The target was RimM, a ribosome maturation factor from Thermodesulfobacteriota. Its binding site was a broad surface of strands, loops and short helices, where hydrophobic patches lay among acidic side chains. All structures and changes in binding described here came from computation, and none from experiment.

Target sequence: MDQSRKIPIGKVARAHGIKGEVKVLPYPLLNFEVITRIPRFYRRLGREDYEILEVEKFRPAPGEGYLFKFKGIDDRDAAEKLHDIELFVNLEDLPPKEENEFYVFELIGLKVILPDGKELGEVVGLMPVGPYELLEVRVEPRKTIYLPMVEDIISEIDLKKGVIYATPPPDLLESQL

Starting minibinder, 63 residues: QRRRGKMTEEKKELIKEIYRFLKKNKKSKWGFSKEELEEQIEFFALLVDPEQLLLYKVRIKKQ

Predicted starting complex, target first:
């Protein structure tokens, strides 16, 4: 686990009220339970320079997003200085996840291995489009293919070995190669 | 070089082919209409920065 890594999670939209609350909007598609379990956020001041925003309390916002009160941000003037900042989380502050769940950042860089033991390629991303998530796999320096994240195609993800075992149907592979 | 927030026609056709393959094998449990699928494709192509998805959680889906 890279303890120094900060990952973006959303933005401060604007100050709310007069007692230092700010409206936080998570980026689209992110699981909202993650943001409600984060004890502190970070704002980037420089390349490896972050200011900590410790969570004092939070509540659901009217409409969308969440209202957060950060320690030391106690009035509207202070809250307005946080307008439009991007919020980051430290990996060590992420809540526990289920054994069969994976963050996208954990999948990037994994090697995709076929049943015959050959390496198909390396994961470079994921597209949650339509009824499925599509794993983006770089098979050559300038060629990416897509594999649906379904049990008939993706049989196992082993984060410790850095490997995804996949059995893509030959016609699915050939249509993309 | 990627076209940030833009879905190429090639990518759209590939996604449709994958969807047709999954539907042929009775893997379309999620029930998106054609219009809903196209809306999701356009939303993703226009609005999503890959870095904004790093904390998205996924599971291997049953069929």
């Amino acid at each position: 686990m890279d303890q120094s890594r900060k990952i973006p999670i959303g933005k401060v939209a604007r100050a709310h009220g007069i007692k230092g609350e700010v409206k936080v909007l998570p980026y689209p598609l992110l699981n909202f339970e993650v943001i409600t379990r984060i004890p502190r956020f970070y704002r980037r001041l420089g390349r490896e320079d972050y200011e900590i925003l410790e969570v004092e309390k939070f509540r659901p916002a009217p409409g969308e997003g969440y209202l957060f009160k950060f320690k030391g941000i106690d009035d509207r003037d202070a809250a307005e200085k946080l307008h439009d900042i991007e919020l980051f989380v430290n990996l060590e502050d992420l809540p526990p996840k289920e054994e069969n769940e994976f963050y996208v950042f954990e999948l990037i860089g994994l090697k995709v291995i076929l049943p015959d033991g050959k390496e198909l390629g390396e994961v470079v991303g994921l597209m949650p489009v339509g009824p499925y998530e599509l794993l983006e796999v770089r098979v050559e320096p300038r060629k990416t293919i897509y594999l649906p994240m379904v049990e008939d195609i993706i049989s196992e993800i082993d984060l410790k070995k850095g490997v995804i075992y996949a059995t893509p149907p030959p016609d699915l592979l050939e249509s993309q190669l | 070089q990627r076209r940030r927030g833009k879905m190429t026609e090639e990518k759209k056709e590939l996604i449709k082919e994958i969807y047709r393959f999954l539907k042929k094998n009775k893997k379309s449990k999620w029930g998106f209409s054609k219009e809903e699928l196209e809306e999701q494709i356009e939303f993703f192509a226009l609005l999503v920065d890959p870095e904004q998805l790093l904390l998205y959680k996924v599971r291997i889906k049953k069929q």

The binder's first helix lay against target Met127, Tyr132 and Tyr146, its second against Pro128, and its third against Ile7 and Phe105. An extended tail paired its backbone with target Phe102, Met149 and Glu151. Each mutant was made from and compared with the best design so far, called the reference.

## Mutant 1: Y56K

Y56K, at the start of the tail, was predicted to be harmless. The tyrosine had rested on target Leu29, Val104, Leu126 and Pro128 and hydrogen-bonded to Glu133. Lysine gave up that hydrophobic packing but formed a salt bridge with Glu133, which may have compensated. Here, as in any tie, the reference stayed.

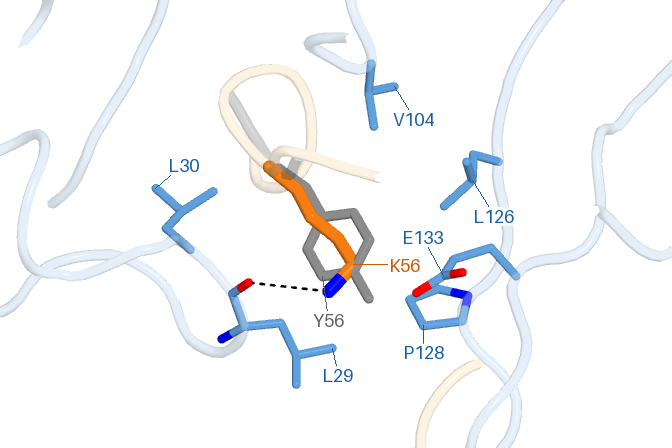
Y56K is shown with the old side chain in gray, the new in orange, and target residues including Val104 and Glu133 in blue. Here and below, any dashes link polar atoms that lie close in one sampled model; the description keeps to bonds found in a majority of the models.

## Mutant 2: Q63V

At the C-terminus, Q63V left predicted binding about the same. Valine lost glutamine's hydrogen bond to target Asp152 and only grazed the surface, suggesting that this bond was worth little.

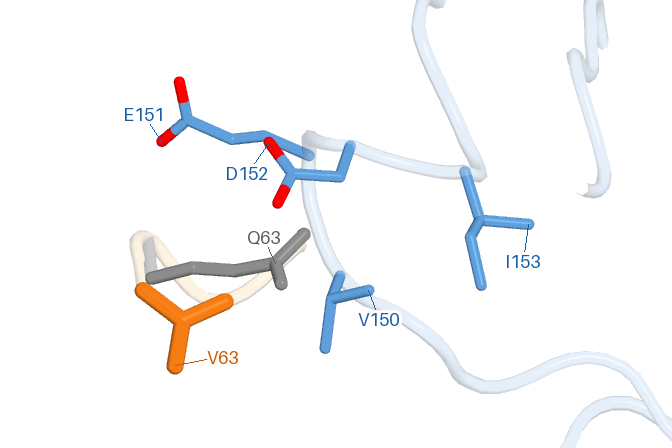
Q63V appears beside target Glu151 and Asp152.

## Mutant 3: Q40Y+L54F+L55F

Q40Y+L54F+L55F came out behind in the prediction. In the third helix, Leu54 and Leu55 had covered the patch around target Ile7 and Phe105, while Gln40 in the second hardly reached the target. The mutant could not be placed reliably, so its contacts offered no explanation.

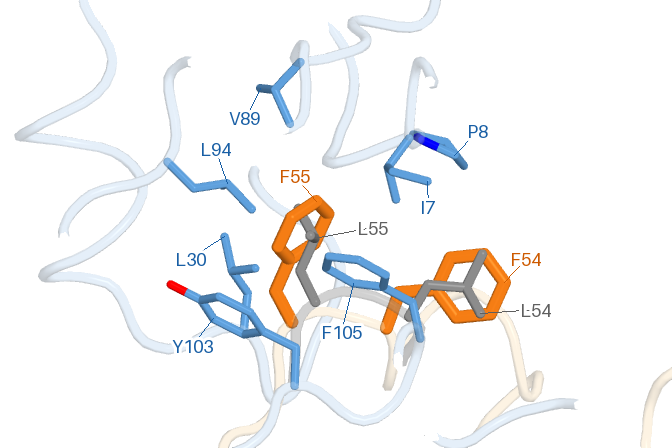
L54F and L55F are drawn with target Ile7, Leu94 and Phe105.

## Mutant 4: K11Q+L14N

In the first helix, K11Q+L14N was predicted to stabilize the complex, and it became the reference. Lys11 had touched target Met127, whereas glutamine hydrogen-bonded to Thr144 and lay against Tyr146. Binder position 14 moved from target Tyr146 to Gln176, and binder Ile15 gained contact with Tyr146. Neutral amides may suit this partly polar edge, though neither substitution was tested alone.

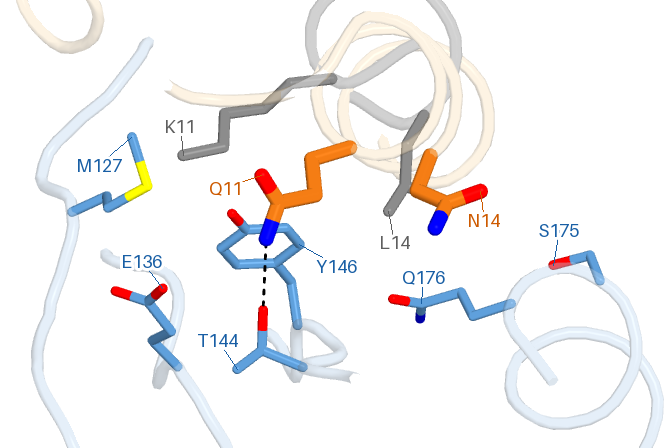
K11Q and L14N appear with target Thr144, Tyr146 and Gln176.

## Mutant 5: R4M+I60K

R4M+I60K came out level in the prediction. In the N-terminal loop, methionine lost a salt bridge to target Glu136. In the tail, lysine exchanged isoleucine's packing around target Met149, Ile154 and Ile157 for hydrogen bonds to the backbone of Asn100 and Ser155, which perhaps offset the losses.

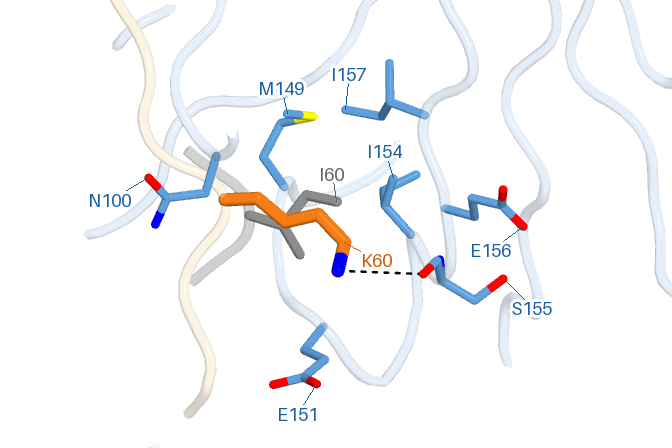
I60K is shown near target Asn100, Ile154 and Ser155.

## Mutant 6: F21W

F21W, in the first helix, was predicted to be helpful and was carried forward. Tryptophan kept phenylalanine's contacts with target Pro169 and Leu172 and also reached Ile153. The larger ring probably covered this hydrophobic patch more fully, outweighing losses such as the bond from binder Gln11 to target Thr144.

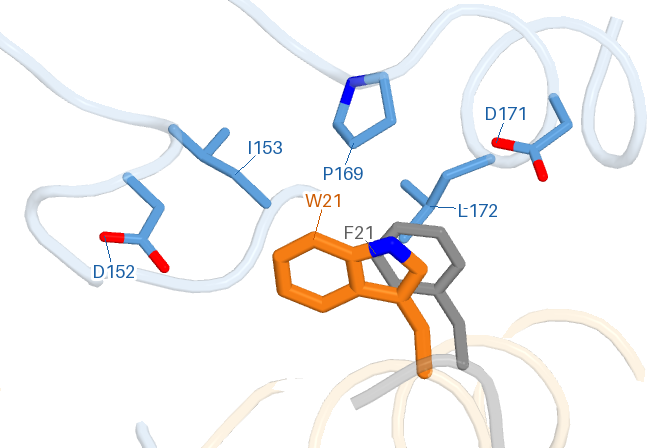
F21W is drawn beside target Ile153, Pro169 and Leu172.

## Mutant 7: Q40R+L53A+K61F

The prediction put Q40R+L53A+K61F behind the reference. Position 40 stayed peripheral, and alanine in the third helix lost leucine's packing against target Leu29 and Pro128. Binder Lys61 had made backbone hydrogen bonds with target Met149 and Glu151, but phenylalanine lay toward Phe102 and Ile157 without them. A displaced tail was a plausible cause, although not an isolated one.

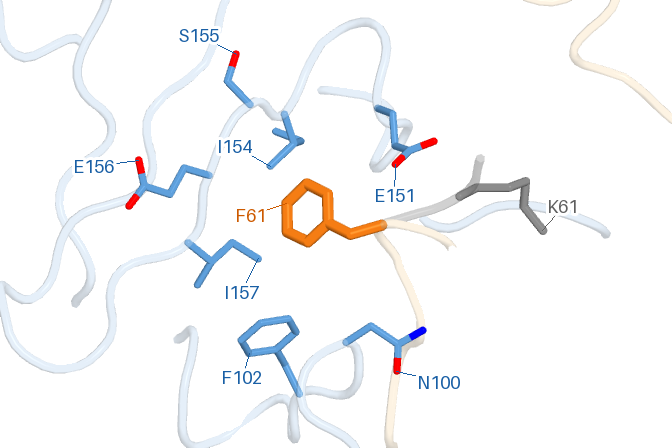
K61F appears near target Phe102, Glu151 and Ile157, with the old binder laid onto the new pose.

## Mutant 8: F44V+L54H

F44V+L54H was predicted to destabilize the complex. Phe44, in the second helix, had covered target Met127, Pro128 and Val129, while valine scarcely reached Pro128. Binder His54 kept the backbone bonds to target Val104 and Phe105 but traded Ile7 for Pro8. Reduced hydrophobic burial at either position could have been responsible.

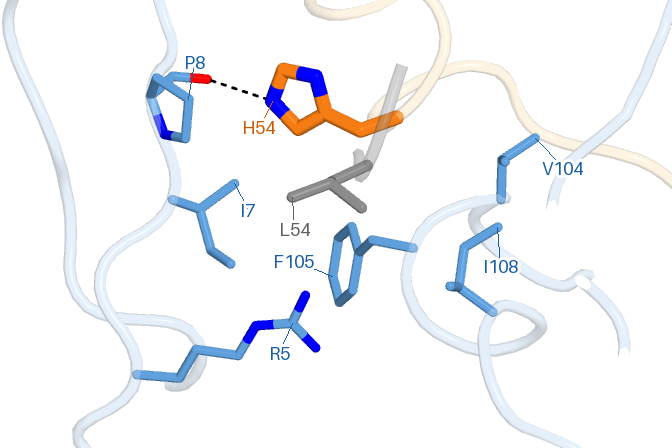
L54H is shown with target Ile7, Pro8 and Phe105.

## Mutant 9: L55F+K62N

L55F+K62N was neutral in the prediction. Phenylalanine retained leucine's partners and added target Asn31, Val34, Val89 and Tyr103, while tail position 62 stayed against Glu151. The pocket apparently had room for a ring, but more contacts brought the pair no net gain.

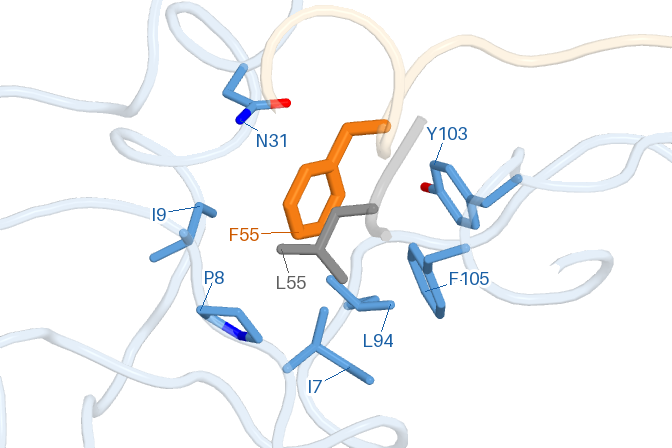
L55F is drawn among target Ile7, Asn31 and Phe105.

## Mutant 10: M7V+E10W+V58Q

M7V+E10W+V58Q came out far behind in the prediction. Binder Met7, in the N-terminal loop, had touched target Met127, and Glu10, in the first helix, had formed a salt bridge with target Lys143. The tail's Val58 had nestled among target Phe102, Leu126 and Met149. No dependable model of the complex emerged, leaving the cause unresolved.

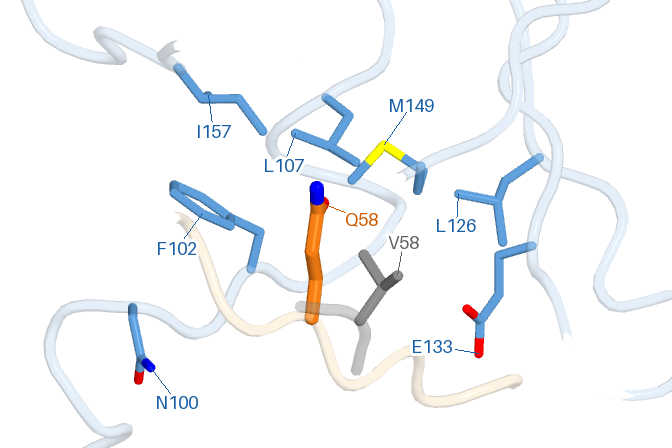
V58Q is laid onto the earlier design's pose near target Phe102, Leu126 and Met149.

## Mutant 11: I18F+Y19F

The first-helix pair I18F+Y19F was predicted to be harmless. Position 18 exchanged target Tyr146 for Tyr132 and Leu134, while position 19 lost its hydroxyl and its bond to the backbone of target Val129. New hydrogen bonds from binder Asn14 may have balanced this.

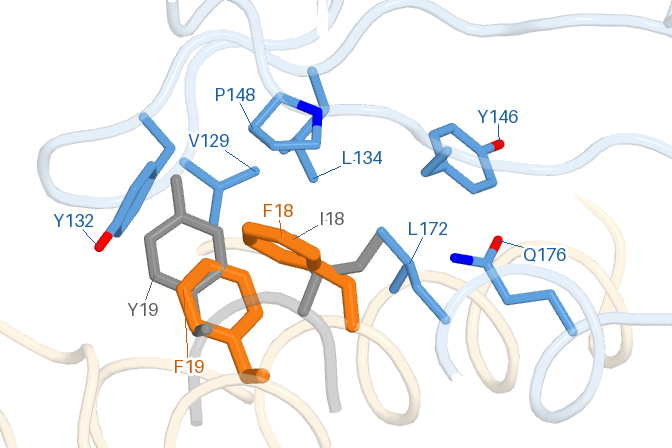
I18F and Y19F appear with target Val129, Tyr132 and Leu134.

## Mutant 12: Q63K

With Q63K, predicted binding hardly moved. Both terminal residues bonded to target Glu151 through their backbone, so the side chain seemed to matter little, as valine had also suggested.

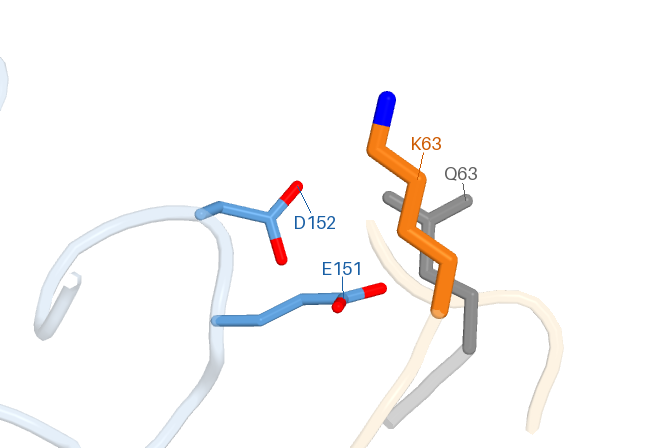
Q63K is shown beside target Glu151 and Asp152.

## Mutant 13: Q52A

Q52A, in the third helix, came out ahead in the prediction and became the reference. Alanine stayed against target Tyr27 and also reached Leu30, while binder Arg2 gained a salt bridge to target Glu86. A small, helix-favoring residue may have seated this region better, even though binder positions 53 to 55 each lost some packing.

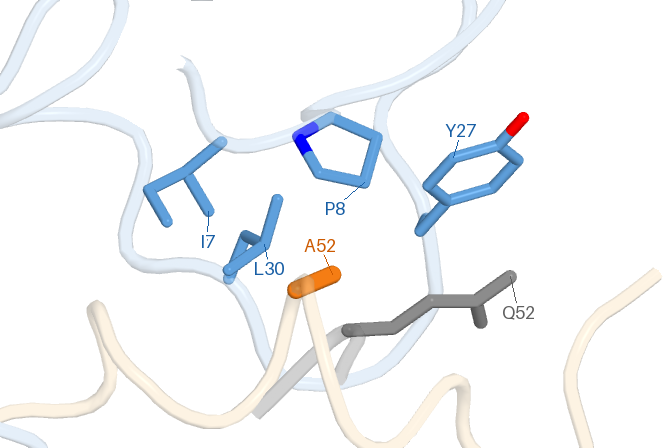
Q52A is drawn with target Tyr27 and Leu30.

## Mutant 14: R4Y

The prediction rated R4Y level with the reference. Tyrosine replaced the loop's salt bridge to target Glu136 with a hydrogen bond and leaned on Met127, apparently an even trade.

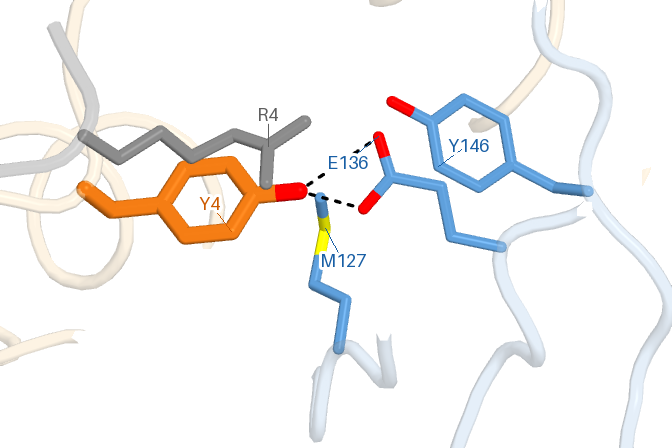
R4Y appears near target Met127 and Glu136.

## Mutant 15: F43W+F44Y+L54I

F43W+F44Y+L54I was predicted to destabilize the complex severely. In the second helix, position 43 lost target Pro28, and position 44 left Pro128 while gaining a hydrogen bond to Glu136. Binder Ile54 lacked leucine's backbone bond to target Val104. Altered ring packing or β-branching in the short third helix could have been costly, but their effects were not separated.

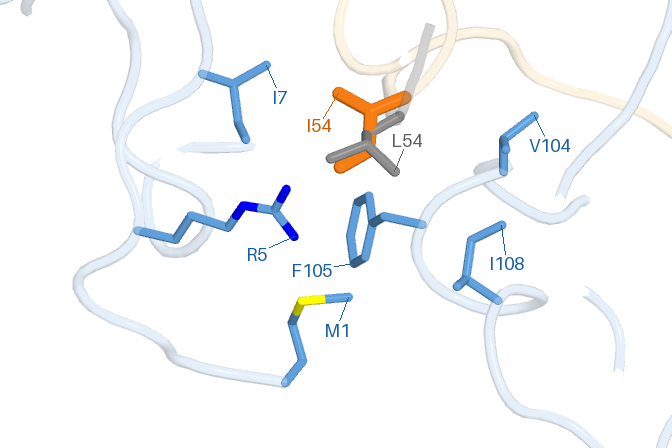
L54I is shown with target Ile7, Val104 and Phe105.

## Mutant 16: Q1M

At the N-terminus, Q1M made no appreciable difference to predicted binding. Both side chains merely brushed target Tyr27, so there was probably little to gain or lose.

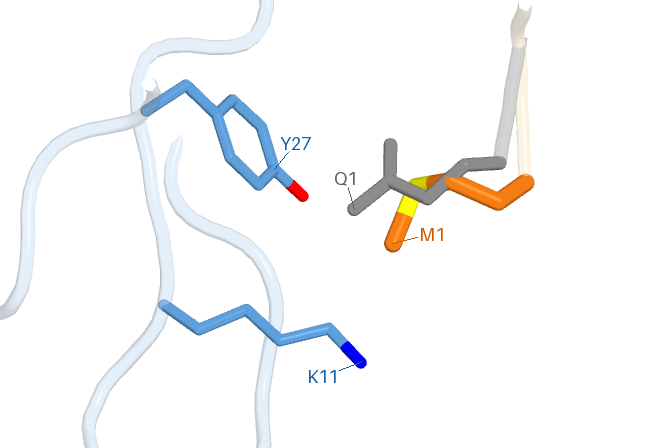
Q1M is drawn near the target's Lys11 and Tyr27.

## Mutant 17: Y56R

Y56R tied with the reference in the prediction and was not kept. Arginine retained tyrosine's packing against target Val104 and Pro128, lost Leu126, and formed a salt bridge with Glu133. As with lysine, charge pairing seemed to make up for the ring.

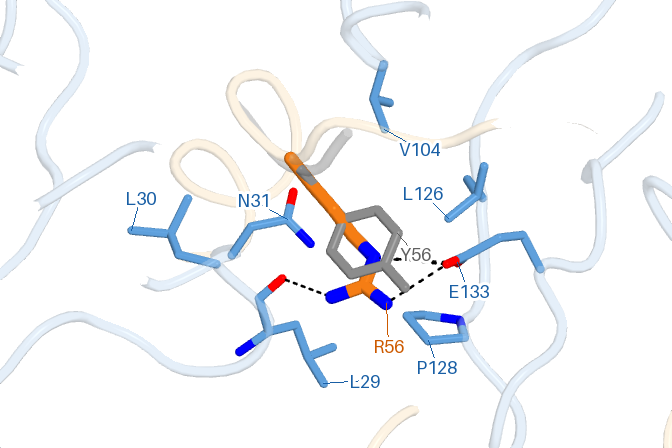
Y56R appears among target Val104, Pro128 and Glu133.

## Mutant 18: I18G+L53A+Y56R

I18G+L53A+Y56R was predicted to be helpful, and all three substitutions entered the reference. Glycine largely gave up isoleucine's packing against target Tyr146 and Pro148, and alanine lost Pro128. Arginine again paired with target Glu133 and now bonded to the backbone of Leu126.

Smaller side chains may have let the binder resettle, since its Asn14 and Glu17 gained contacts. That only partly explained the gain, because Y56R alone had been neutral and glycine usually weakens a helix.

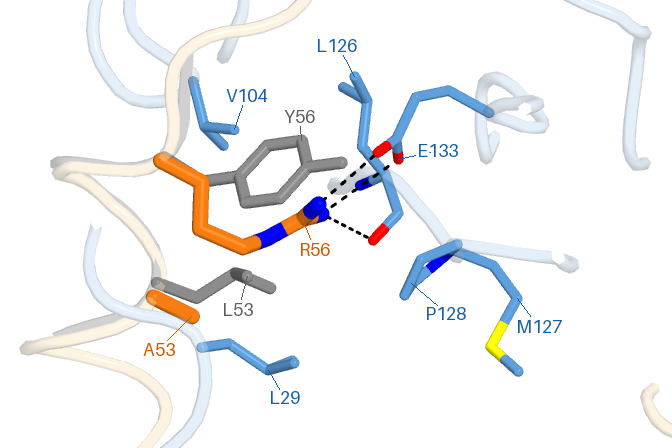
Y56R and L53A are shown with target Leu126, Pro128 and Glu133.

## Mutant 19: E10W

E10W was predicted to be very harmful. Glutamate had formed a salt bridge with target Lys143, whereas tryptophan found no lasting partner, and binder Gln11 lost target Tyr146. The charge pair may have positioned the first helix. This substitution could also have contributed to the result for mutant 10.

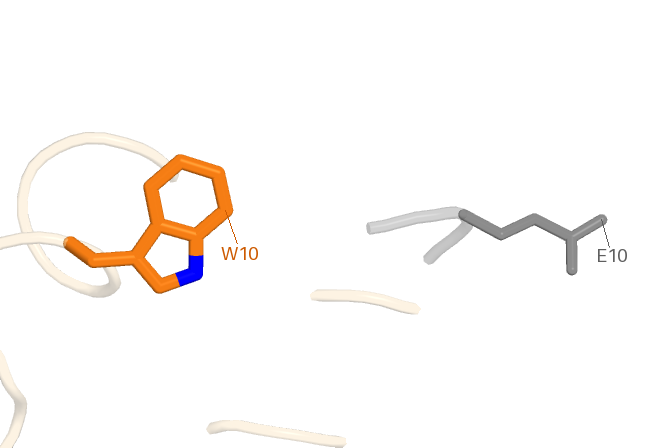
E10W is shown with the old binder laid onto the new pose and no target residue close enough to draw.

## The final design and the target's preferences

The best design was mutant 18, carrying K11Q+L14N+I18G+F21W+Q52A+L53A+Y56R. It came out far ahead of the start in the prediction, with a confidently modelled interface.

Final sequence: QRRRGKMTEEQKENIKEGYRWLKKNKKSKWGFSKEELEEQIEFFALLVDPEAALLRKVRIKKQ

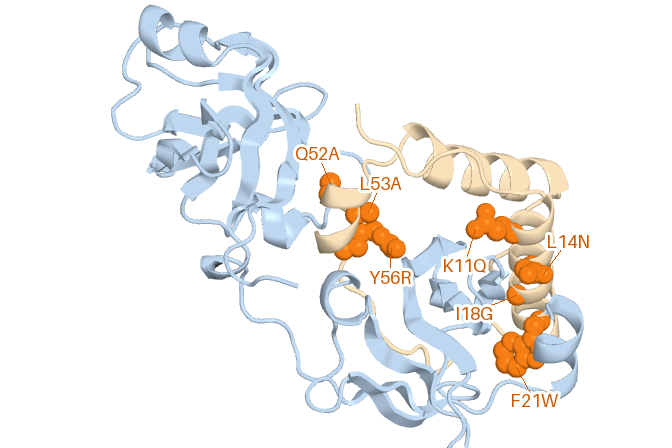
The final complex is shown with the target in pale blue, the binder in pale orange, and side chains that differ from the start as orange spheres.

Along the binder's first helix, the predictions favored glutamate at position 10 facing target Lys143, neutral amides together at 11 and 14, and tryptophan at 21 against target Ile153, Pro169 and Leu172. In the other helices, they favored alanine at 52 and designs that retained Phe43, Phe44 and Leu54, although those three were only changed in combinations. Position 55 accepted leucine or phenylalanine, and small residues at 18 and 53 were favored as a set with Arg56.

In the tail, the favored designs kept binder positions 56, 58 and 61 paired with the target's backbone, with tyrosine or a positive side chain at 56 facing target Glu133. The chain ends tolerated each substitution tried. The predictions argued most directly against tryptophan at 10, and more tentatively against shrinking Phe44 or adding a hydroxyl to it, replacing Leu54, or putting phenylalanine at 61.